Nanobody substitutions against a DUF1499 protein

A glutamate stands out among the alanines of one helix in the target, a DUF1499 domain-containing protein from Chloroflexales. The binder is a nanobody of 123 residues. All structures and binding effects described here are inferred by computation, and none has been observed experimentally.

Target sequence: MVGAPEGLGVRDGHLAPCPASPNCVSTQADQADREHAMTPIAYGGPAASAIASIAELVAAEPRTEIVTAEGPYLHAVFRSPTMGYPDDVEFYVDEAAGLIHFRSASRLGESDLGVNRRRMQGLIAALEAVLK

Starting nanobody: QVQLVETGGGLVQAGGSLRLSCVASGGSFSIRLMGWFRQAPGKERDFVAGIRWSGGSTYYQDSVKGRFTISRDNAKNTVYLQMNSLKPEDTAVYYCKALVELDGPVFREILVWGRGTLVTVSS

Predicted complex (target, then binder):
């Protein structure tokens, strides 16, 4: 299918910016950019513990893959149930700031009908239930 | 490299039973989770059952609760799926999946899939 876009990962504490299209959400987008912005998760613990918890939640989902889970960073692919369209979901734990950042973006199309935002809202709820 | 190998698939009459096994091997690793997914012809791959390696907590898709049982043997790095009261709609390729932590100086986890084993349930 469609391969991962270039530029994913963490550079100088930042995940990739969202493109202009509305099928991306990011905790590092300008908070006035209501189309793309989401609130980062408060977290004061070790990055490895957070990444391990995230990996467990991702692994429990039926249509996911983990591309990378190393250090403070995780990259997973989520696929839509009908057409299998790939979304890249990334997490970065900034221990110094006490925050978990994330980005969720579709590889294809322009509109995602809110799928990326709804996914992250669900993952945030599950993570807050298990993180200390 | 870590690999998963499933065994135990085959042809069975409706109402019958099969036991699938999946062994994780290759390299140095610790299992975090193992589980089973299945893919019927023309369908998407679906979750069946999972087990956390620490503590042994189990999870099941509603359609298999009461009929399928997941279990593990920690010493053998093996997960099992006991499938009872099989129905034609259980026909699928069954895939083993594992979340493993690789031994090393940097924290690293990977998600590994097996190659699958075919289960056919005839009426």
């Amino acid at each position: 299918m469609v391969g991962a876009p270039e530029g994913l990962g963490v550079r100088d504490g930042h995940l990739a910016p969202c493109p202009a299209s509305p099928n991306c959400v990011s905790t590092q987008a300008d908070q006035a950019d209501r189309e793309h912005a989401m609130t980062p998760i408060a977290y004061g613990g070790p990055a490895a513990s957070a990444i391990a918890s995230i990996a467990e939640l991702v692994a429990a989902e039926p249509r996911t893959e983990i591309v990378t889970a190393e250090g403070p960073y995780l990259h997973a692919v989520f696929r839509s149930p009908t057409m299998g369209y790939p979304d890249d979901v990334e997490f970065y734990v900034d221990e110094a700031a006490g925050l978990i950042h994330f980005r969720s973006a579709s590889r294809l199309g322009e509109s995602d009908l809110g799928v990326n935002r709804r996914r992250m809202q669900g993952l945030i709820a599950a993570l807050e239930a298990v993180l200390k | 490299q870590v690999q998963l190998v499933e065994t135990g698939g085959g042809l069975v009459q409706a109402g019958g039973s099969l036991r699938l096994s999946c062994v994780a091997s290759g390299g140095s690793f610790s299992i975090r989770l193992m589980g089973w997914f299945r893919q019927a012809p023309g369908k998407e791959r679906d979750f069946v059952a999972g087990i956390r390696w620490s503590g042994g907590s189990t999870y099941y898709q509603d359609s298999v609760k009461g009929r399928f049982t997941i279990s593990r043997d920690n010493a053998k790095n093996t997960v099992y799926l006991q499938m009872n009261s099989l129905k034609p709609e259980d026909t699928a390729v069954y895939y083993c999946k594992a979340l493993v932590e690789l031994d090393g100086p940097v924290f690293r986890e990977i998600l590994v899939w097996g190659r699958g084993t075919l289960v056919t349930v005839s009426s």

Residues are numbered sequentially along each chain, without an antibody numbering scheme. The glutamate is the target's Glu56, and its helix lies near strand residues Glu65, Ile66, Ala69 and Glu70. Each candidate is built from, and compared with, the template, meaning the best design so far. The first template is the starting nanobody, which cannot be placed reliably on the target.

1. R108N exchanges a long, positive side chain in the binder's CDR3 for a short, neutral amide. Arg108 has no known contacts, since the template's position is uncertain. Introducing R108N lowers the predicted affinity for the target. The candidate is not reliably placed either, so no contact explains the loss.

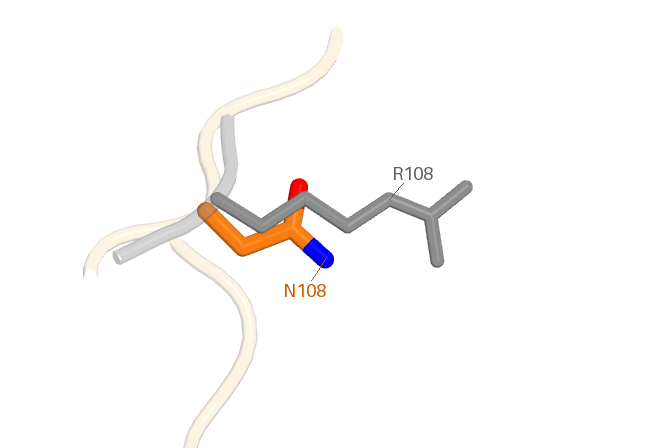
R108N, with the old binder laid onto the new pose and no target residue near enough to draw; close-ups show old side chains in gray, new ones in orange and target residues in blue. Throughout, dashed lines are the polar contacts of just the one model drawn; the description keeps to bonds found in a majority of the models.

2. L99I/E109M moves the branch point of one CDR3 side chain and removes the charge of another. Neither Leu99 nor Glu109 has an established partner. The predicted outcome for engagement of the target is a loss. The pose remains uncertain, and the effects of the two substitutions cannot be separated.

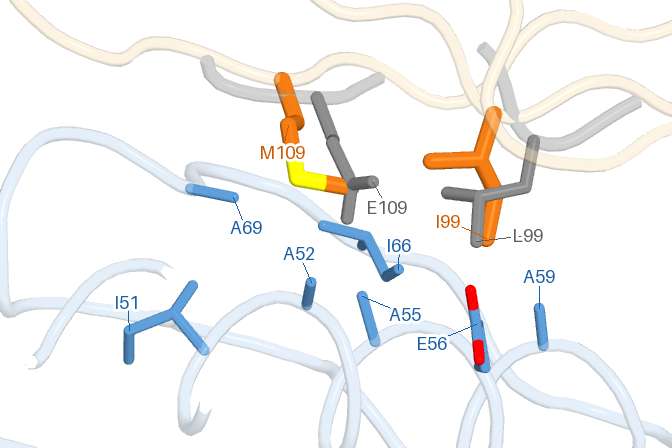
L99I/E109M, shown with target residues including Ile51, Ala55, Glu56 and Ala69.

3. L111A trims Leu111, a CDR3 residue whose contacts are likewise unknown, to a methyl group. According to the structural model, L111A decreases binding. Alanine offers less surface for packing, but without a dependable pose that is only a guess at the cause.

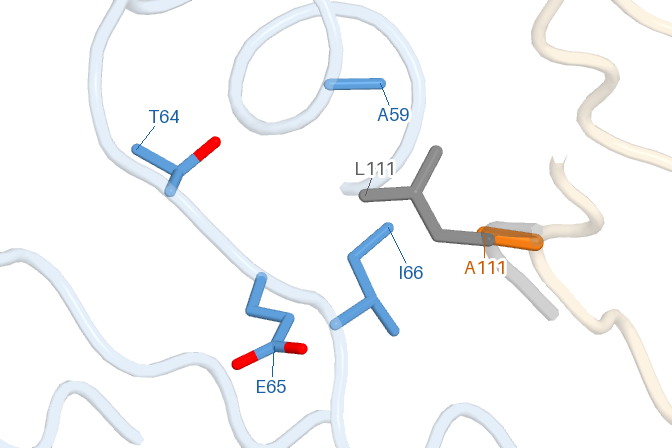
L111A, shown with target Ala59, Thr64, Glu65 and Ile66.

4. L99P/F107I puts a proline into CDR3 and replaces an aromatic ring with a branched aliphatic side chain. Leu99 and Phe107 have no assignable contacts. Introducing the pair lowers the computed affinity. No trustworthy pose emerges. Proline may constrain the loop unfavorably, though either substitution could be responsible.

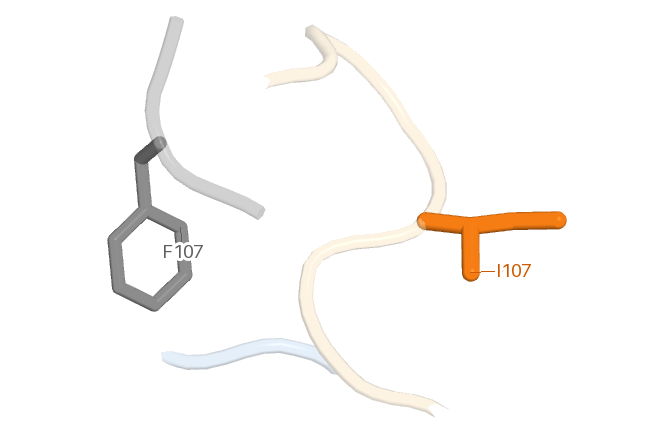
F107I, with the old binder laid onto the new pose and no target residue near enough to draw.

5. E109W replaces CDR3's Glu109, still without a known partner, with the largest aromatic side chain. The modelled outcome is a loss of engagement. This candidate also fails to settle on the target, so a large, mostly nonpolar group here is evidently not enough. The starting nanobody remains the template.

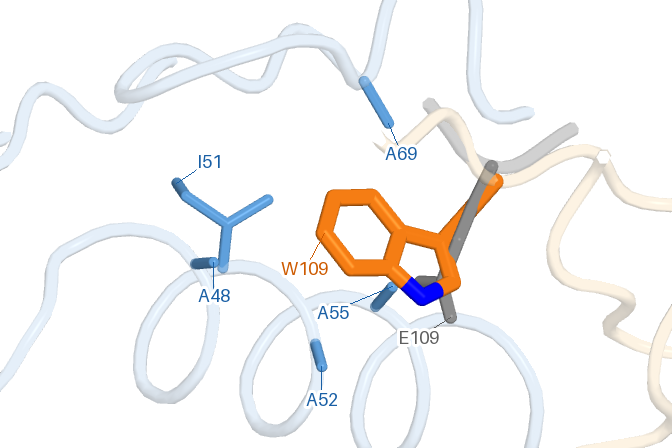
E109W, shown with target Ala48, Ile51, Ala52, Ala55 and Ala69.

6. S54N/E109F changes the binder's Ser54 in CDR2 along with Glu109 in CDR3, neither of which has defined contacts. According to the structural model, the pair increases binding, and the candidate becomes the template. A credible pose now appears. Phe109 rests against the target's Ile51, Ala52, Ala55 and Ala69, and its backbone hydrogen-bonds to that of Ala69. Asn54 makes no consistent contact. The nonpolar patch plausibly suits phenylalanine better than a charged glutamate or an oversized tryptophan, but neither substitution is tested alone, so the gain belongs to the pair.

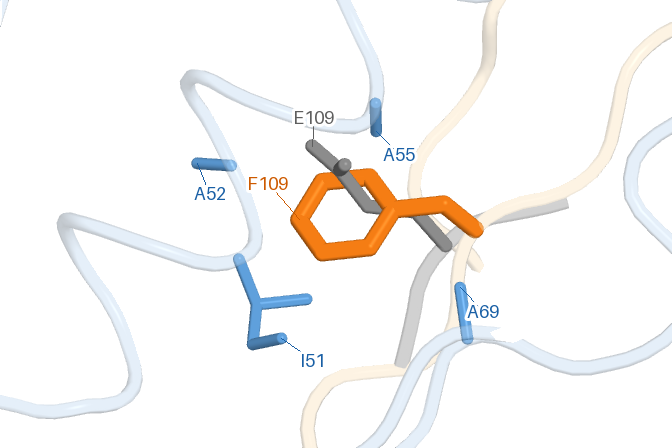
E109F, shown with target Ile51, Ala52, Ala55 and Ala69.

7. L99R puts a long, positive side chain in place of the binder's Leu99, which lies against Ala55, Glu56 and Ala59 on the target helix. Introducing L99R sharply lowers the predicted affinity, and the pose is no longer dependable. A nearby glutamate might seem to invite arginine, but the flanking alanines probably call for a compact, nonpolar partner.

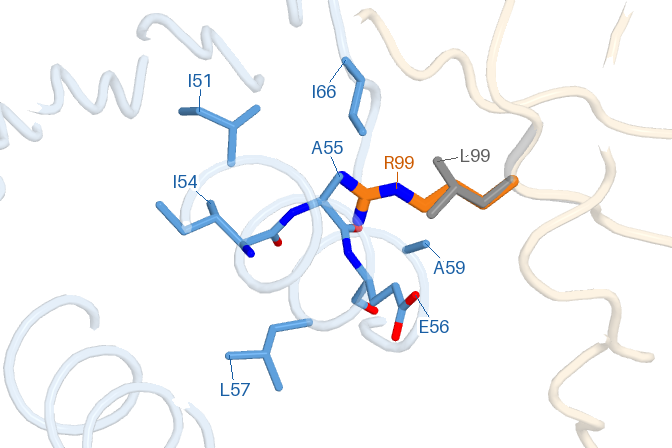
L99R laid onto the earlier design's pose, with target residues including Ala55, Glu56, Ala59 and Ile66.

8. L99Y substitutes an aromatic ring for the same leucine, which contacts target Ala55, Glu56 and Ala59. The predicted outcome is a large loss, again with no reliable placement. Arginine and tyrosine differ chemically, yet both are larger than leucine and end in polar groups. The likely lesson is that this spot has little room for such side chains. Leu99 stays.

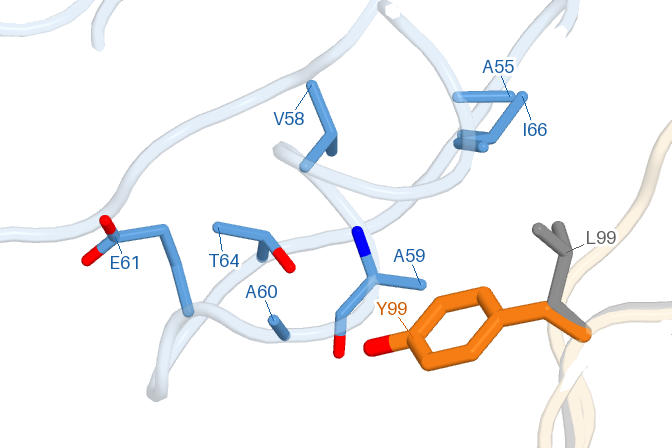
L99Y laid onto the earlier design's pose, with target residues including Ala55, Val58, Ala59 and Ile66.

9. L111E brings a negative charge to CDR3, where Leu111 touches the target's Ala59, Glu65 and Ile66. According to the structural model, L111E greatly increases binding, and it is carried forward. Glu111 keeps the packing against Ile66 and forms a hydrogen bond to that residue's backbone. The contacts with Ala59 and Glu65 go, as does the one between binder Phe109 and target Ala55. An exposed strand backbone offers polar groups that neither leucine nor alanine can satisfy with its side chain, so a well-placed hydrogen bond probably outweighs the lost packing.

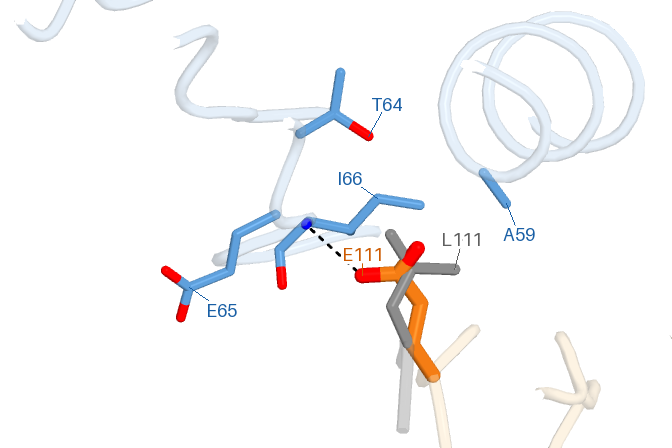
L111E, shown with target Ala59, Thr64, Glu65 and Ile66.

10. R32L/E111D alters two charged binder residues. Arg32 in CDR1 lies against target Glu56 and forms a salt bridge with it, while Glu111 packs against Ile66 and bonds to its backbone. Introducing the pair greatly lowers the computed affinity, and the pose becomes uncertain. Aspartate is one methylene shorter than glutamate and may not reach the backbone, while leucine offers Glu56 no polar partner. Either or both could account for the loss.

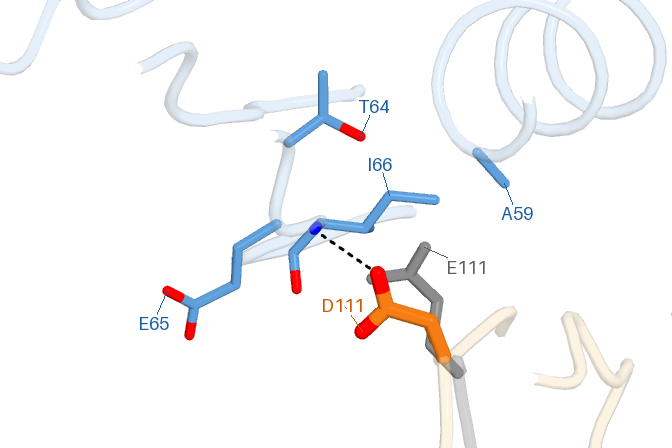
E111D, shown with target Ala59, Thr64, Glu65 and Ile66.

11. R108W places an indole ring in CDR3, where Arg108 leans against the target's Glu70. The predicted outcome is a loss. Trp108 still touches Glu70, but its neighbor Phe107 loses a backbone hydrogen bond to target Gly71, suggesting that the ring shifts the loop. Asparagine also fared worse here, in an earlier template, so arginine's length or its charge near Glu70 may help. The template is unchanged.

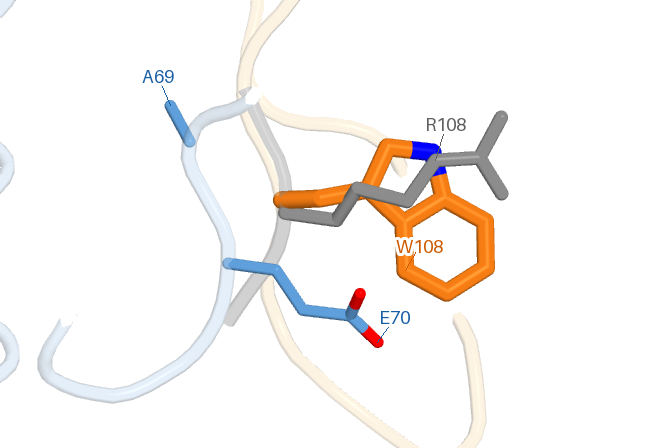
R108W, shown with target Ala69 and Glu70.

12. R32P replaces the binder's Arg32, with its packing and salt bridge to target Glu56, by proline. According to the structural model, R32P greatly decreases binding. Pro32 only grazes Glu56, and a new contact between the binder's framework Glu44 and target Arg63 does not compensate. Proline removes the polar side chain and also restricts the backbone, so the cost could come from a distorted CDR1 as well as from the missing interaction.

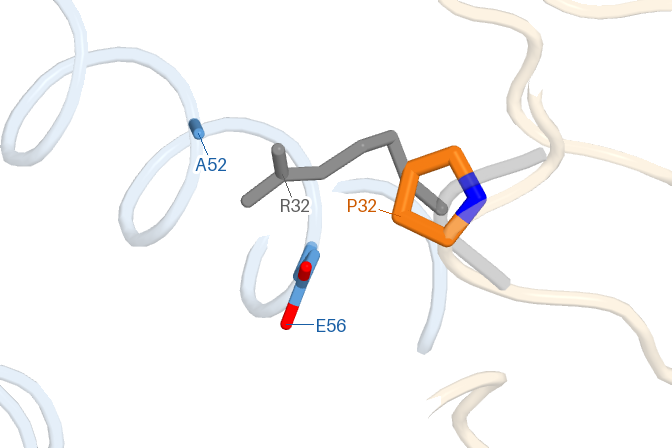
R32P, shown with target Ala52 and Glu56.

13. N54D/V106I adds a charge in CDR2 and one carbon in CDR3. The binder's Asn54 has no regular partner, and Val106 rests on target Glu70. Introducing the pair keeps the predicted affinity about the same. Asp54 stays out of steady contact, and Ile106 meets Glu70 as valine does. Both positions seem tolerant of modest changes, although opposing effects could cancel. Neither substitution is kept.

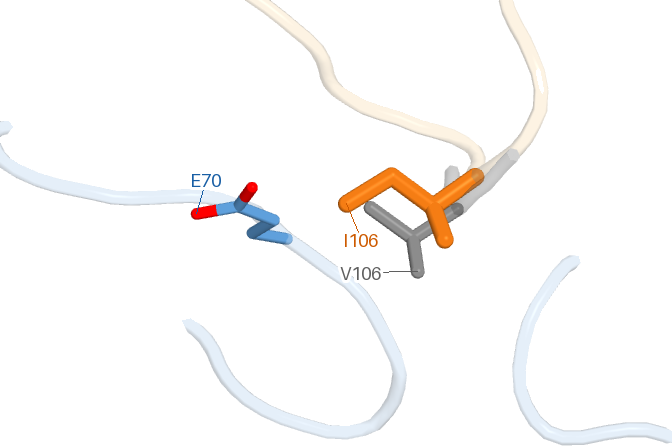
V106I, shown with target Glu70.

14. Y59I removes the aromatic ring of Tyr59, a CDR2 residue that contacts the target's Ala60. The modelled outcome is essentially no change. Ile59 makes only marginal contact with Ala60, while the binder's Phe47 now packs against it. One nonpolar contact may simply stand in for another, and the template retains Tyr59.

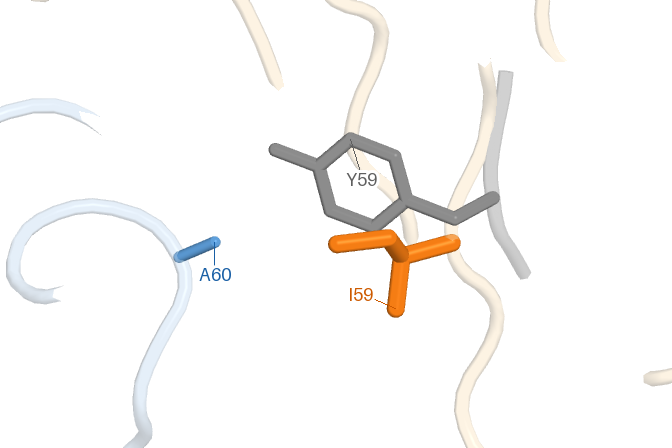
Y59I, shown with target Ala60.

15. F109L shrinks the binder's Phe109, which sits on target Ile51, Ala52 and Ala69 and shares a backbone hydrogen bond with Ala69. According to the structural model, F109L increases binding, and it enters the template. Leu109 preserves all these interactions, and binder Phe107 gains contact with Ile51 and Ala52. The smaller side chain probably lets the two residues share the patch. That reading fits the poor result for tryptophan, while the earlier methionine candidate is hard to interpret because it also changed Leu99.

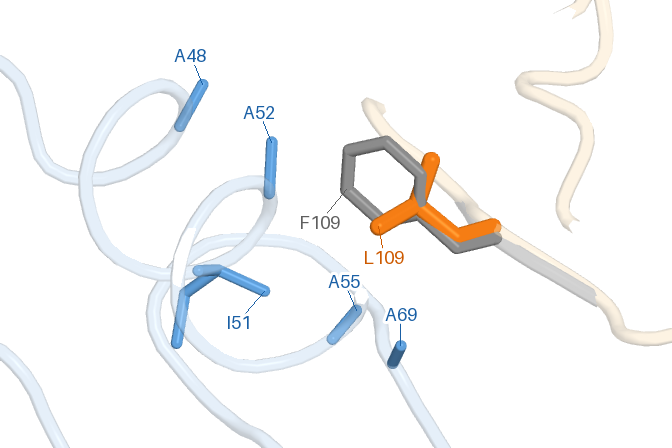
F109L, shown with target Ala48, Ile51, Ala52, Ala55 and Ala69.

16. R32H puts a compact, polar ring in place of the binder's Arg32, the salt-bridge partner of target Glu56. Introducing R32H raises the predicted affinity, and the substitution is kept. His32 just brushes Ala52 and Glu56 and forms no salt bridge, so the contacts do not explain the gain. That bridge is evidently dispensable in the model, which makes backbone strain the more plausible reason for proline's large loss.

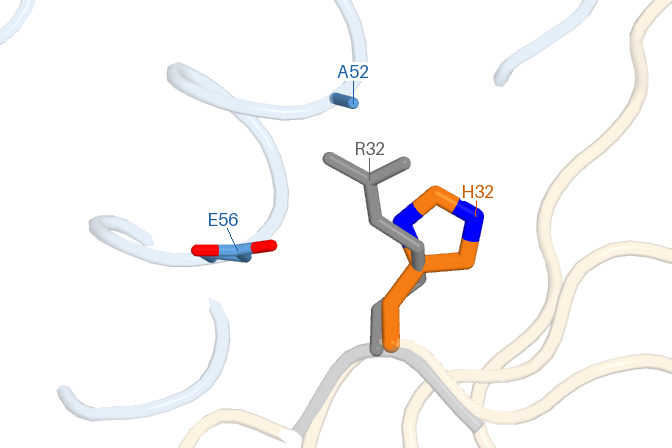
R32H, shown with target Ala52 and Glu56.

The best design overall carries R32H/S54N/E109L/L111E. It is predicted to bind far better than the starting nanobody, and its modelled interface is well defined.

Final nanobody: QVQLVETGGGLVQAGGSLRLSCVASGGSFSIHLMGWFRQAPGKERDFVAGIRWNGGSTYYQDSVKGRFTISRDNAKNTVYLQMNSLKPEDTAVYYCKALVELDGPVFRLIEVWGRGTLVTVSS

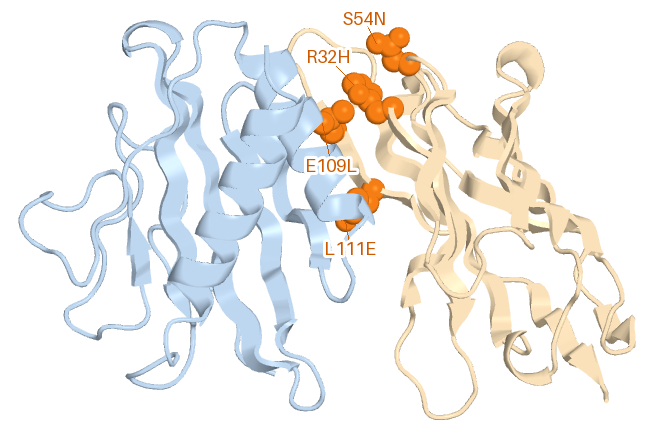
The whole final complex, with the target in pale blue, the binder in pale orange and side chains that differ from the start as orange spheres.

The predictions favor a binder whose CDR3 covers the target's alanine-rich helix with closely fitted nonpolar side chains. Leu99 lies on Ala55 and Glu56, Phe107 on Ala48, Ile51 and Ala52, and Leu109 on Ile51, Ala52 and Ala69. They also favor hydrogen bonds to the target backbone: from the main chain of Phe107 to Gly71, from that of Leu109 to Ala69, and from glutamate at 111 to Ile66.

Around this core, the model prefers histidine at binder position 32 and arginine at 108, and it accepts modest changes at 54, 59 and 106. The binder's Arg52 forms a salt bridge with Glu56, Lys97 bonds to the backbone of Ala59, and Glu44 pairs with Arg63 and bonds to the backbone of Thr82. These binder residues are never varied, so their importance is untested.

The predictions argue against arginine or tyrosine at 99, tryptophan at 108 or 109, asparagine at 108, alanine at 111 and proline at 32. Aspartate at 111 and leucine at 32 are disfavored together, but neither is judged alone. Overall, they favor side chains that fit the helix and satisfy the neighboring backbone over added bulk.